Designing a minibinder for the ubiquitin-like domain of zebrafish DDI1 homolog 2

The target is the ubiquitin-like domain of protein DDI1 homolog 2 from Danio rerio. The site is a face of beta strands and adjoining loops, where hydrophobic side chains lie among threonines and charged residues.

Target sequence: MLLTVFCAPRDRSETTFALDVSPELELRDFLALCELESGIPAGEIQIIYAEQPLQDPTRALGNYGLKDGDVLVLRQAERLR

The binder has 71 residues and meets this face with two helices.

Starting design: SPWDREVLSLLLRFRRHVEQELRELDEAARRAAGGGSPAEARRRERKVRRFVPARPKLPVLIERSERRVAQ

Predicted starting complex, target first:
Amino acid sequence: MLLTVFCAPRDRSETTFALDVSPELELRDFLALCELESGIPAGEIQIIYAEQPLQDPTRALGNYGLKDGDVLVLRQAERLR
Amino acid sequence: SPWDREVLSLLLRFRRHVEQELRELDEAARRAAGGGSPAEARRRERKVRRFVPARPKLPVLIERSERRVAQ
């Protein structure tokens, strides 16, 4: 399925990129792909879908209800301790 | 809630980004006056296509987010 990601970094311009992924791909692996595309460390990435953060790293994207053509927001989280 | 306000802010930034990018692409196409190189035209079309999924979804997402902030 093809997903469009709006990338909102803390310290640079917003960008948009696309990822074509299996619905069976787990969130943790999706975050790794987002890191490759954005340069933002996966540990600082928060994915927002339908006003909710995706929080379970082992959950498949399709189980969050993501479908072909969906849009996501990549937020760079503030520093974690 | 602070989270609902942050989500709304991000969606508004996304809309502004998409509108800005599409406006700039439209201006570039007009300046080419239909005489620009085919390679440049294909690049512009590809960039426009990147925003196709967002255009119908963003208004819905923003409206929902505005409702959540107002509650």
């Amino acid at each position: 399925m093809l997903l469009t990601v709006f990338c909102a970094p803390r310290d640079r311009s917003e960008t948009t990129f696309a990822l074509d992924v299996s619905p069976e791909l787990e969130l943790r692996d999706f975050l790794a792909l987002c890191e490759l595309e954005s340069g933002i460390p996966a540990g600082e990435i928060q994915i927002i879908y339908a006003e909710q953060p995706l929080q379970d790293p082992t959950r498949a994207l399709g189980n969050y209800g993501l479908k072909d053509g969906d849009v996501l927001v990549l937020r760079q989280a503030e520093r974690l301790r | 809630s602070p989270w609902d306000r942050e989500v709304l802010s991000l969606l508004l930034r996304f809309r502004r980004h998409v509108e800005q990018e599409l406006r700039e692409l439209d201006e570039a196409a007009r300046r080419a006056a239909g005489g620009g190189s085919p390679a440049e035209a294909r690049r512009r079309e590809r960039k426009v296509r990147r925003f196709v999924p967002a255009r119908p979804k963003l208004p819905v997402l923003i409206e929902r987010s505005e409702r959540r902030v107002a509650q």

All structures and binding outcomes here are computed rather than measured. Each mutant makes one substitution in the current lead, the best design so far, and is judged against it.

Q: The binder's Ala54, in the second helix, grazes the target's Val71. Would glutamine in place of Ala54 give a better predicted binder?

A: No, a worse one. The mutant has no reliably modelled pose, so its contacts are unknown. A longer, polar side chain may be hard to fit so close to the target's strands.

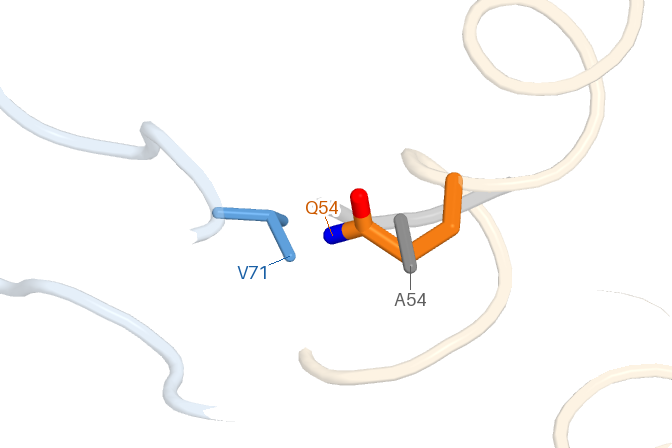
Glutamine in place of binder Ala54 near target Val71, with the old side chain gray, the new one orange and the target blue. Each close-up shows one of several predicted models, with close polar atoms joined by dashes; the text counts only contacts that most of the models share.

Q: The binder's Phe51, in the second helix, rests on the target's Thr16. Does methionine in place of Phe51 send predicted binding up, send it down or leave it flat?

A: Flat, so phenylalanine stays. Methionine also rests on Thr16, though the binder's Arg50 loses touch with that residue. The aromatic ring appears dispensable.

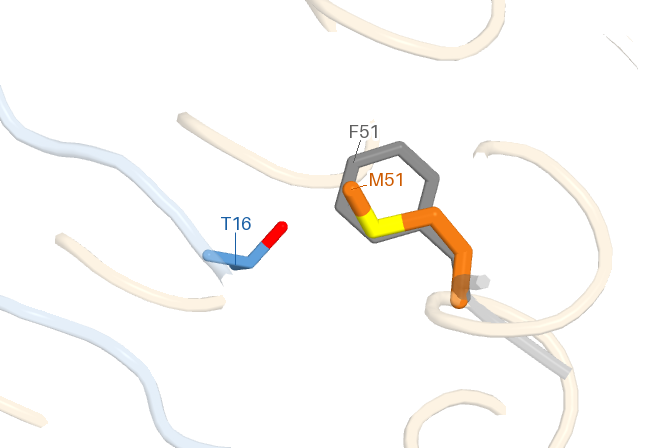
Methionine in place of binder Phe51, beside target Thr16.

Q: The binder's Leu61, further along that helix, brushes the target's Glu51. Does threonine in place of Leu61 improve computed binding?

A: No, it declines sharply, and the mutant's position on the target is uncertain. So light a contact does not explain the loss. Threonine is less hydrophobic and less suited to helices, so it may weaken the binder's own structure.

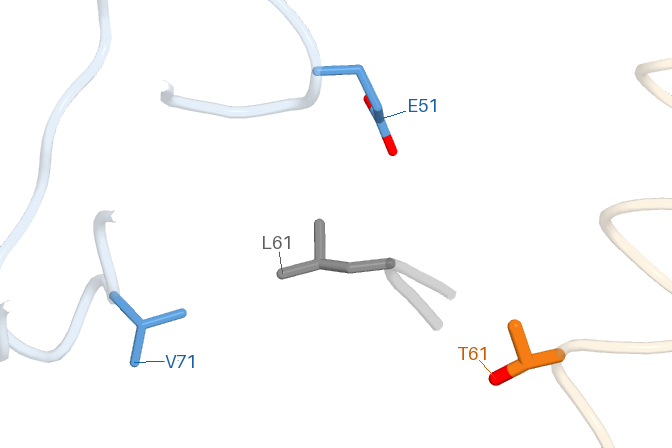
Threonine in place of binder Leu61, laid onto the earlier design's pose, with target Glu51 and Val71.

Q: The binder's Pro56, in the second helix, has no lasting contact with the target. Could glycine in place of Pro56 cost the binder some of its predicted grip?

A: No, the grip tightens, and this mutant becomes the current lead. Glycine makes no lasting contact either, but the binder's Arg50 gains backbone hydrogen bonds involving the target's Thr4 and Thr16, and packs against its Phe17. Proline constrains a helix, so removing it may let this stretch settle against the strands.

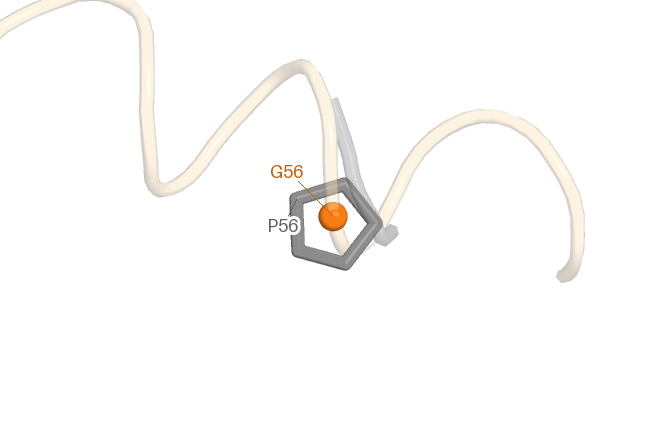
Glycine in place of binder Pro56, with no target residue close enough to draw.

Q: The binder's Leu10, in the first helix, lies against the target's Val73 and Arg75. Would phenylalanine in place of Leu10 be expected to make a better binder?

A: No, a worse one. The ring keeps both contacts and reaches the target's Ala8, but the binder's Arg50 lets go of target Thr16, and its Arg64 stops packing on target Glu51. A shape different from leucine's may shift how the binder sits.

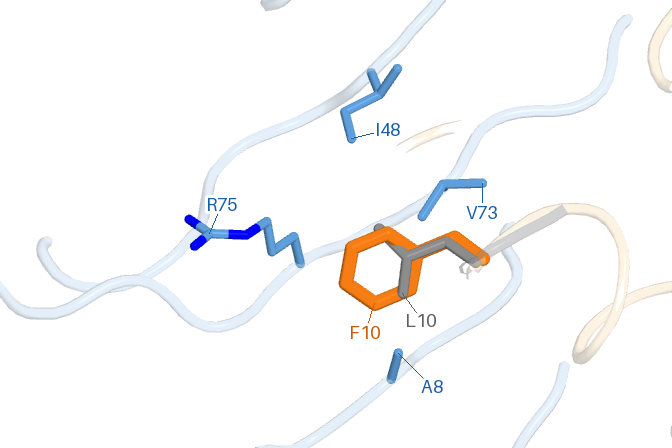
Phenylalanine in place of binder Leu10, among target Ala8, Ile48, Val73 and Arg75.

Q: The binder's Glu27, in the first helix, makes no consistent target contact. With arginine in place of Glu27, is modelled binding up, down or flat?

A: Flat, and the current lead stands. Arginine does not engage the target either, so the reversed charge is probably too remote to matter.

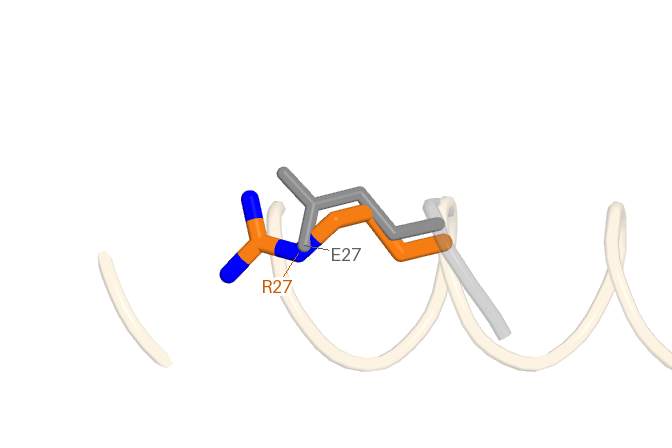
Arginine in place of binder Glu27, with no target residue within drawing range.

Q: The binder's Pro53, in the second helix, skims the target's Gly69 and Val71. Does threonine in place of Pro53 improve predicted binding?

A: Yes, it improves, and the substitution is carried forward. Threonine packs against Gly69. The binder's Arg50 gains contact with target Ala18, while giving up its Thr16 packing and both backbone hydrogen bonds. A closer fit to the target's loop, or relief from another helical proline, may outweigh those losses.

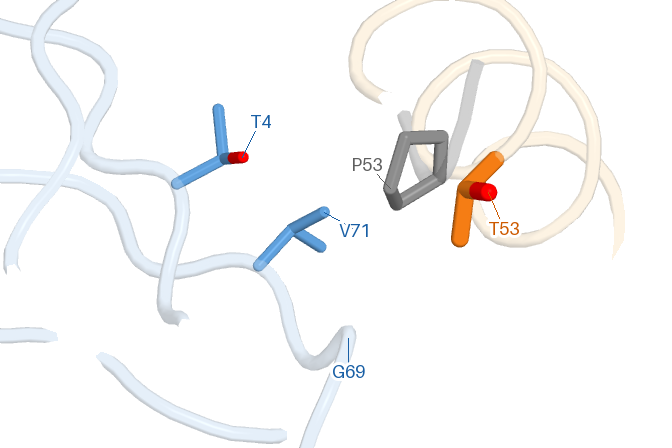
Threonine in place of binder Pro53, near target Thr4, Gly69 and Val71.

Q: The binder's Arg50, in the second helix, now lies on the target's Leu2 and Ala18. Could phenylalanine in place of Arg50 loosen the modelled grip?

A: Yes, it loosens greatly. The ring touches the target's Thr4, Thr16, Phe17 and Ala18, but not Leu2, and the binder's Thr53 leaves target Gly69. Arginine's long reach and polar tip probably suit this threonine-rich surface in a way that a ring cannot.

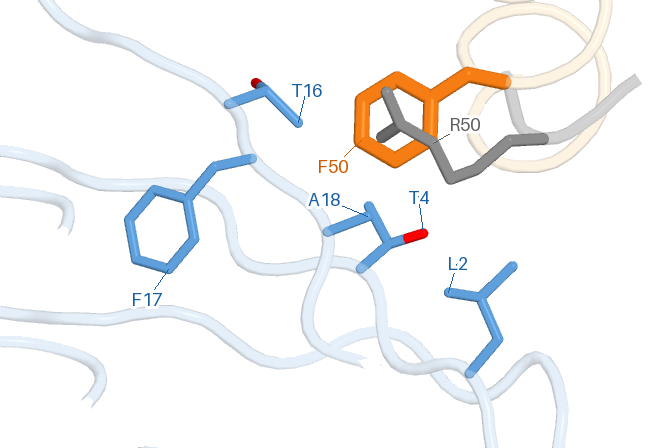
Phenylalanine in place of binder Arg50, with target Leu2, Thr4, Thr16, Phe17 and Ala18.

Q: The binder's Leu10 still sits on the target's Val73 and Arg75. Would methionine in place of Leu10 give a better predicted binder?

A: No, a worse one. Methionine touches the same residues, so the contacts do not explain it. Since phenylalanine also falls short, this spot seems to favor leucine's compact, branched shape over hydrophobicity alone.

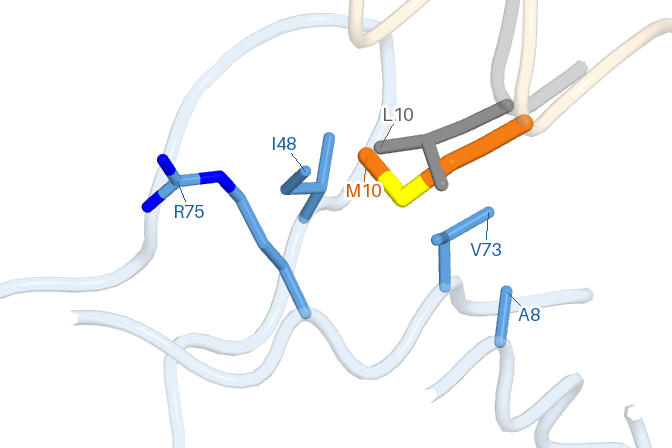
Methionine in place of binder Leu10, among target Ala8, Ile48, Val73 and Arg75.

Q: The binder's His17, in the first helix, packs against the target's Phe6 and Thr15. With threonine in place of His17, does computed binding go up, go down or stay flat?

A: Up, making this the current lead. Threonine only grazes the target's Phe6, Glu14 and Thr16. However, the binder's Phe14 now packs on target Thr4 and its Arg50 hydrogen bonds to that residue, though its Phe51 eases off target Thr16. The smaller side chain may let neighbors seat better.

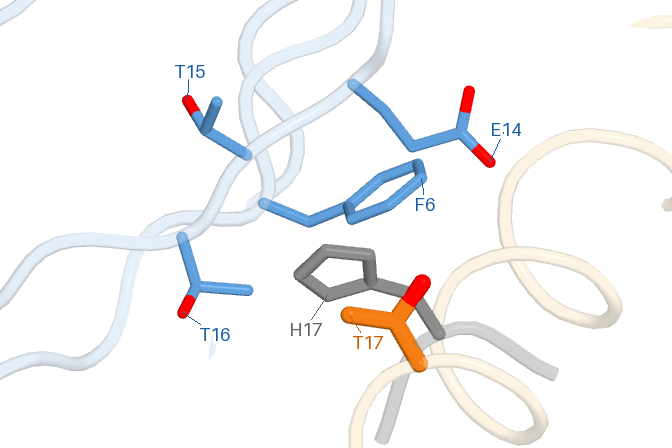
Threonine in place of binder His17, with target Phe6, Glu14, Thr15 and Thr16.

Q: The binder's Arg50 now hydrogen bonds to the target's Thr4 and lies across Leu2 and Ala18. Does lysine in place of Arg50 improve predicted binding?

A: No, it declines steeply. Lysine touches only Thr4, without the hydrogen bond. The binder's Phe14 also loses target Thr4, although its Val7, Arg13 and Thr17 gain packing elsewhere. Neither a ring nor positive charge alone replaces arginine, which suggests that its broad, flat guanidinium group matters.

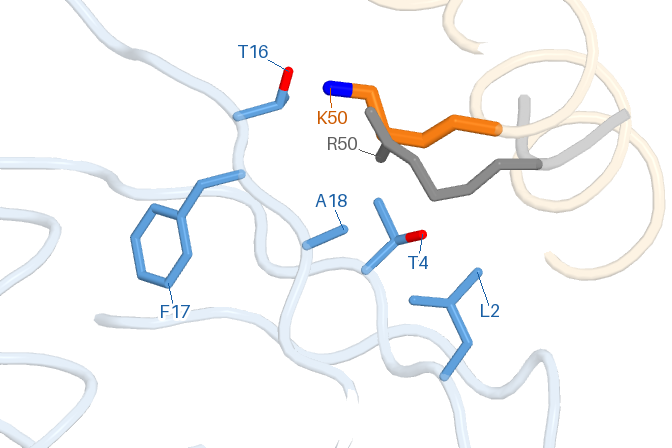
Lysine in place of binder Arg50, with target Leu2, Thr4, Thr16, Phe17 and Ala18.

Q: The binder's Lys57, in the second helix, forms a salt bridge with the target's Asp70 and leans on Val71. Could valine in place of Lys57 weaken the predicted grip?

A: Yes, the grip weakens. Valine only brushes the target's Gly69 and Val71, and the binder's Phe51 returning to target Thr16 does not compensate. The likely cost is the salt bridge, which a short, uncharged side chain cannot make.

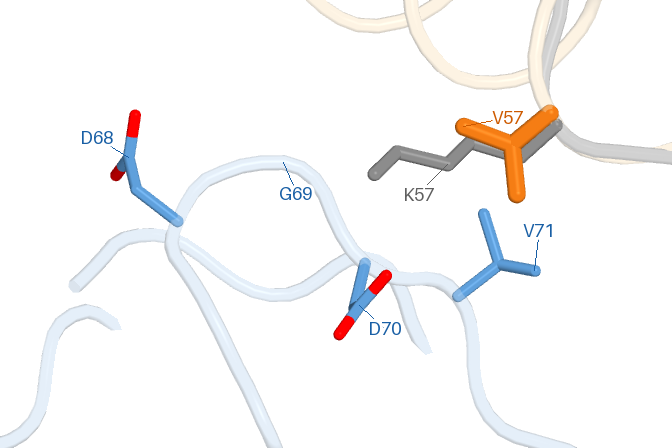
Valine in place of binder Lys57, near target Asp68, Gly69, Asp70 and Val71.

Q: The binder's Arg13, in the first helix, packs on the target's Phe6 and forms a salt bridge with Glu14. Would glutamine in place of Arg13 be expected to bind better?

A: No, worse. Glutamine keeps the Phe6 contact but loses the salt bridge. The binder's Thr17 gains packing on target Phe6 and its Phe51 on target Thr16, yet the missing charge pair seems to count for more.

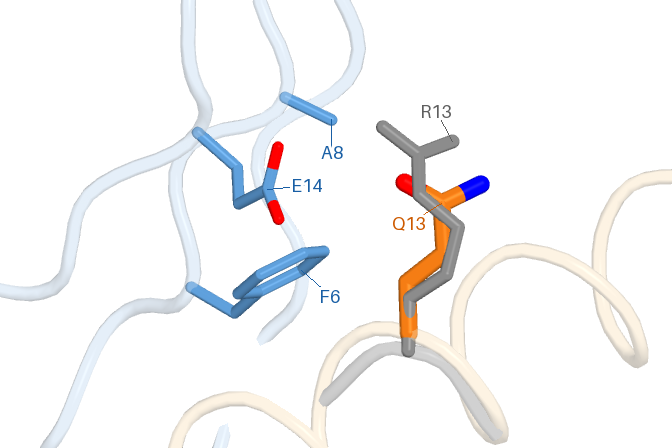
Glutamine in place of binder Arg13, with target Phe6, Ala8 and Glu14.

Q: The binder's Val7, in the first helix, lightly touches the target's Ile48. With lysine in place of Val7, is modelled binding up, down or flat?

A: Down, by a wide margin, even though lysine hydrogen bonds to the backbone of the target's Glu51. Placing a long, charged side chain beside hydrophobic Ile48 may cost more than that bond returns.

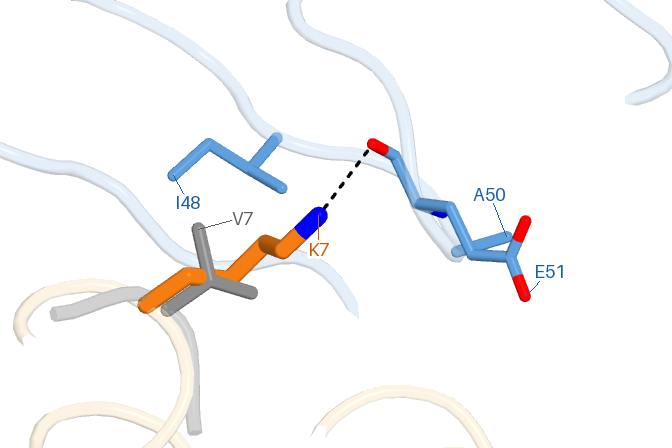
Lysine in place of binder Val7, near target Ile48, Ala50 and Glu51.

Q: In the current lead, the binder's Phe51 only skims the target's Thr16. Does leucine in place of Phe51 improve computed binding?

A: Yes, it improves, and leucine is kept. It too only skims Thr16, but the binder's Arg13, Phe14 and Thr17 gain packing on the target's Glu14, Thr16 and Phe6, respectively. Leucine's compact shape may let the first helix settle closer. Methionine's neutral result, in an earlier design, cautions that dropping the ring need not be enough.

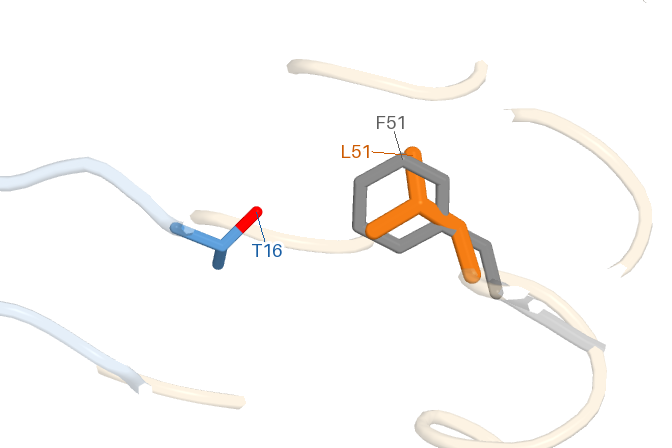
Leucine in place of binder Phe51, beside target Thr16.

Q: The binder's Leu58, in the second helix, grazes the target's Val71. Could phenylalanine in place of Leu58 cost some predicted grip?

A: No, the grip stays about as before, and leucine remains. The ring makes no lasting target contact, suggesting that this position contributes little directly.

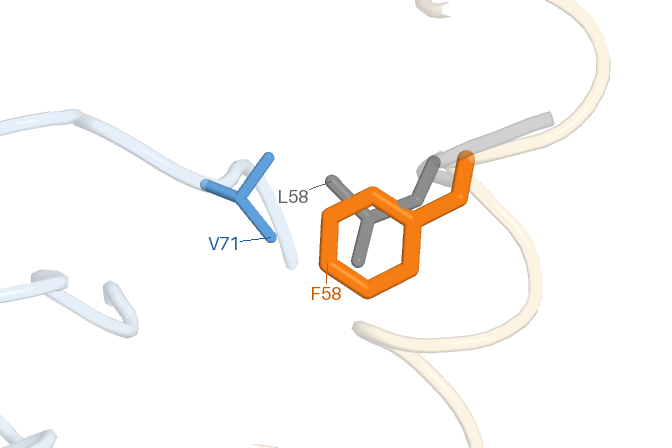
Phenylalanine in place of binder Leu58, near target Val71.

The best design carries threonine in place of His17, leucine in place of Phe51, threonine in place of Pro53 and glycine in place of Pro56. It is predicted to bind far better than the starting design, with a confidently modelled interface.

Final design: SPWDREVLSLLLRFRRTVEQELRELDEAARRAAGGGSPAEARRRERKVRRLVTARGKLPVLIERSERRVAQ

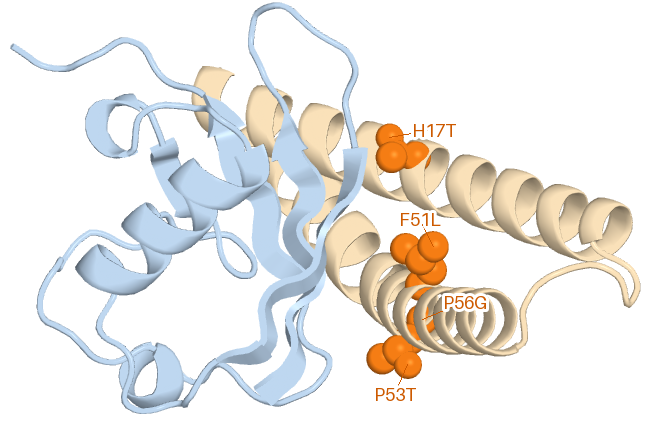
The whole final complex, with the target pale blue, the binder pale orange and side chains that differ from the start as orange spheres.

The predictions favor a hydrophobic center on this target. The binder's Phe14 covers target Thr4, Phe6, Thr16, Val71 and Val73, and its Trp3 lies on target Gln46, Ile48 and Pro53, though neither is varied here. Binder position 10 prefers leucine against target Val73 and Arg75.

Around that center, the predictions favor long, positive side chains: binder Arg13 paired with target Glu14, binder Lys57 with target Asp70, and specifically arginine at binder position 50 to span target Leu2, Thr4 and Ala18. Two untested binder glutamates complete the rim, with Glu6 pairing with target Arg75 and Glu21 hydrogen bonding to target Thr15 and Thr16.

Modest side chains fare best at binder positions 17, 51 and 54, as does replacing the prolines at 53 and 56, apparently in part through the fit of neighboring residues. The predictions argue against removing the charge at binder positions 13 or 57, and against lysine at 7, glutamine at 54 or threonine at 61, even though the original residues at those last three positions barely reach the target when tested.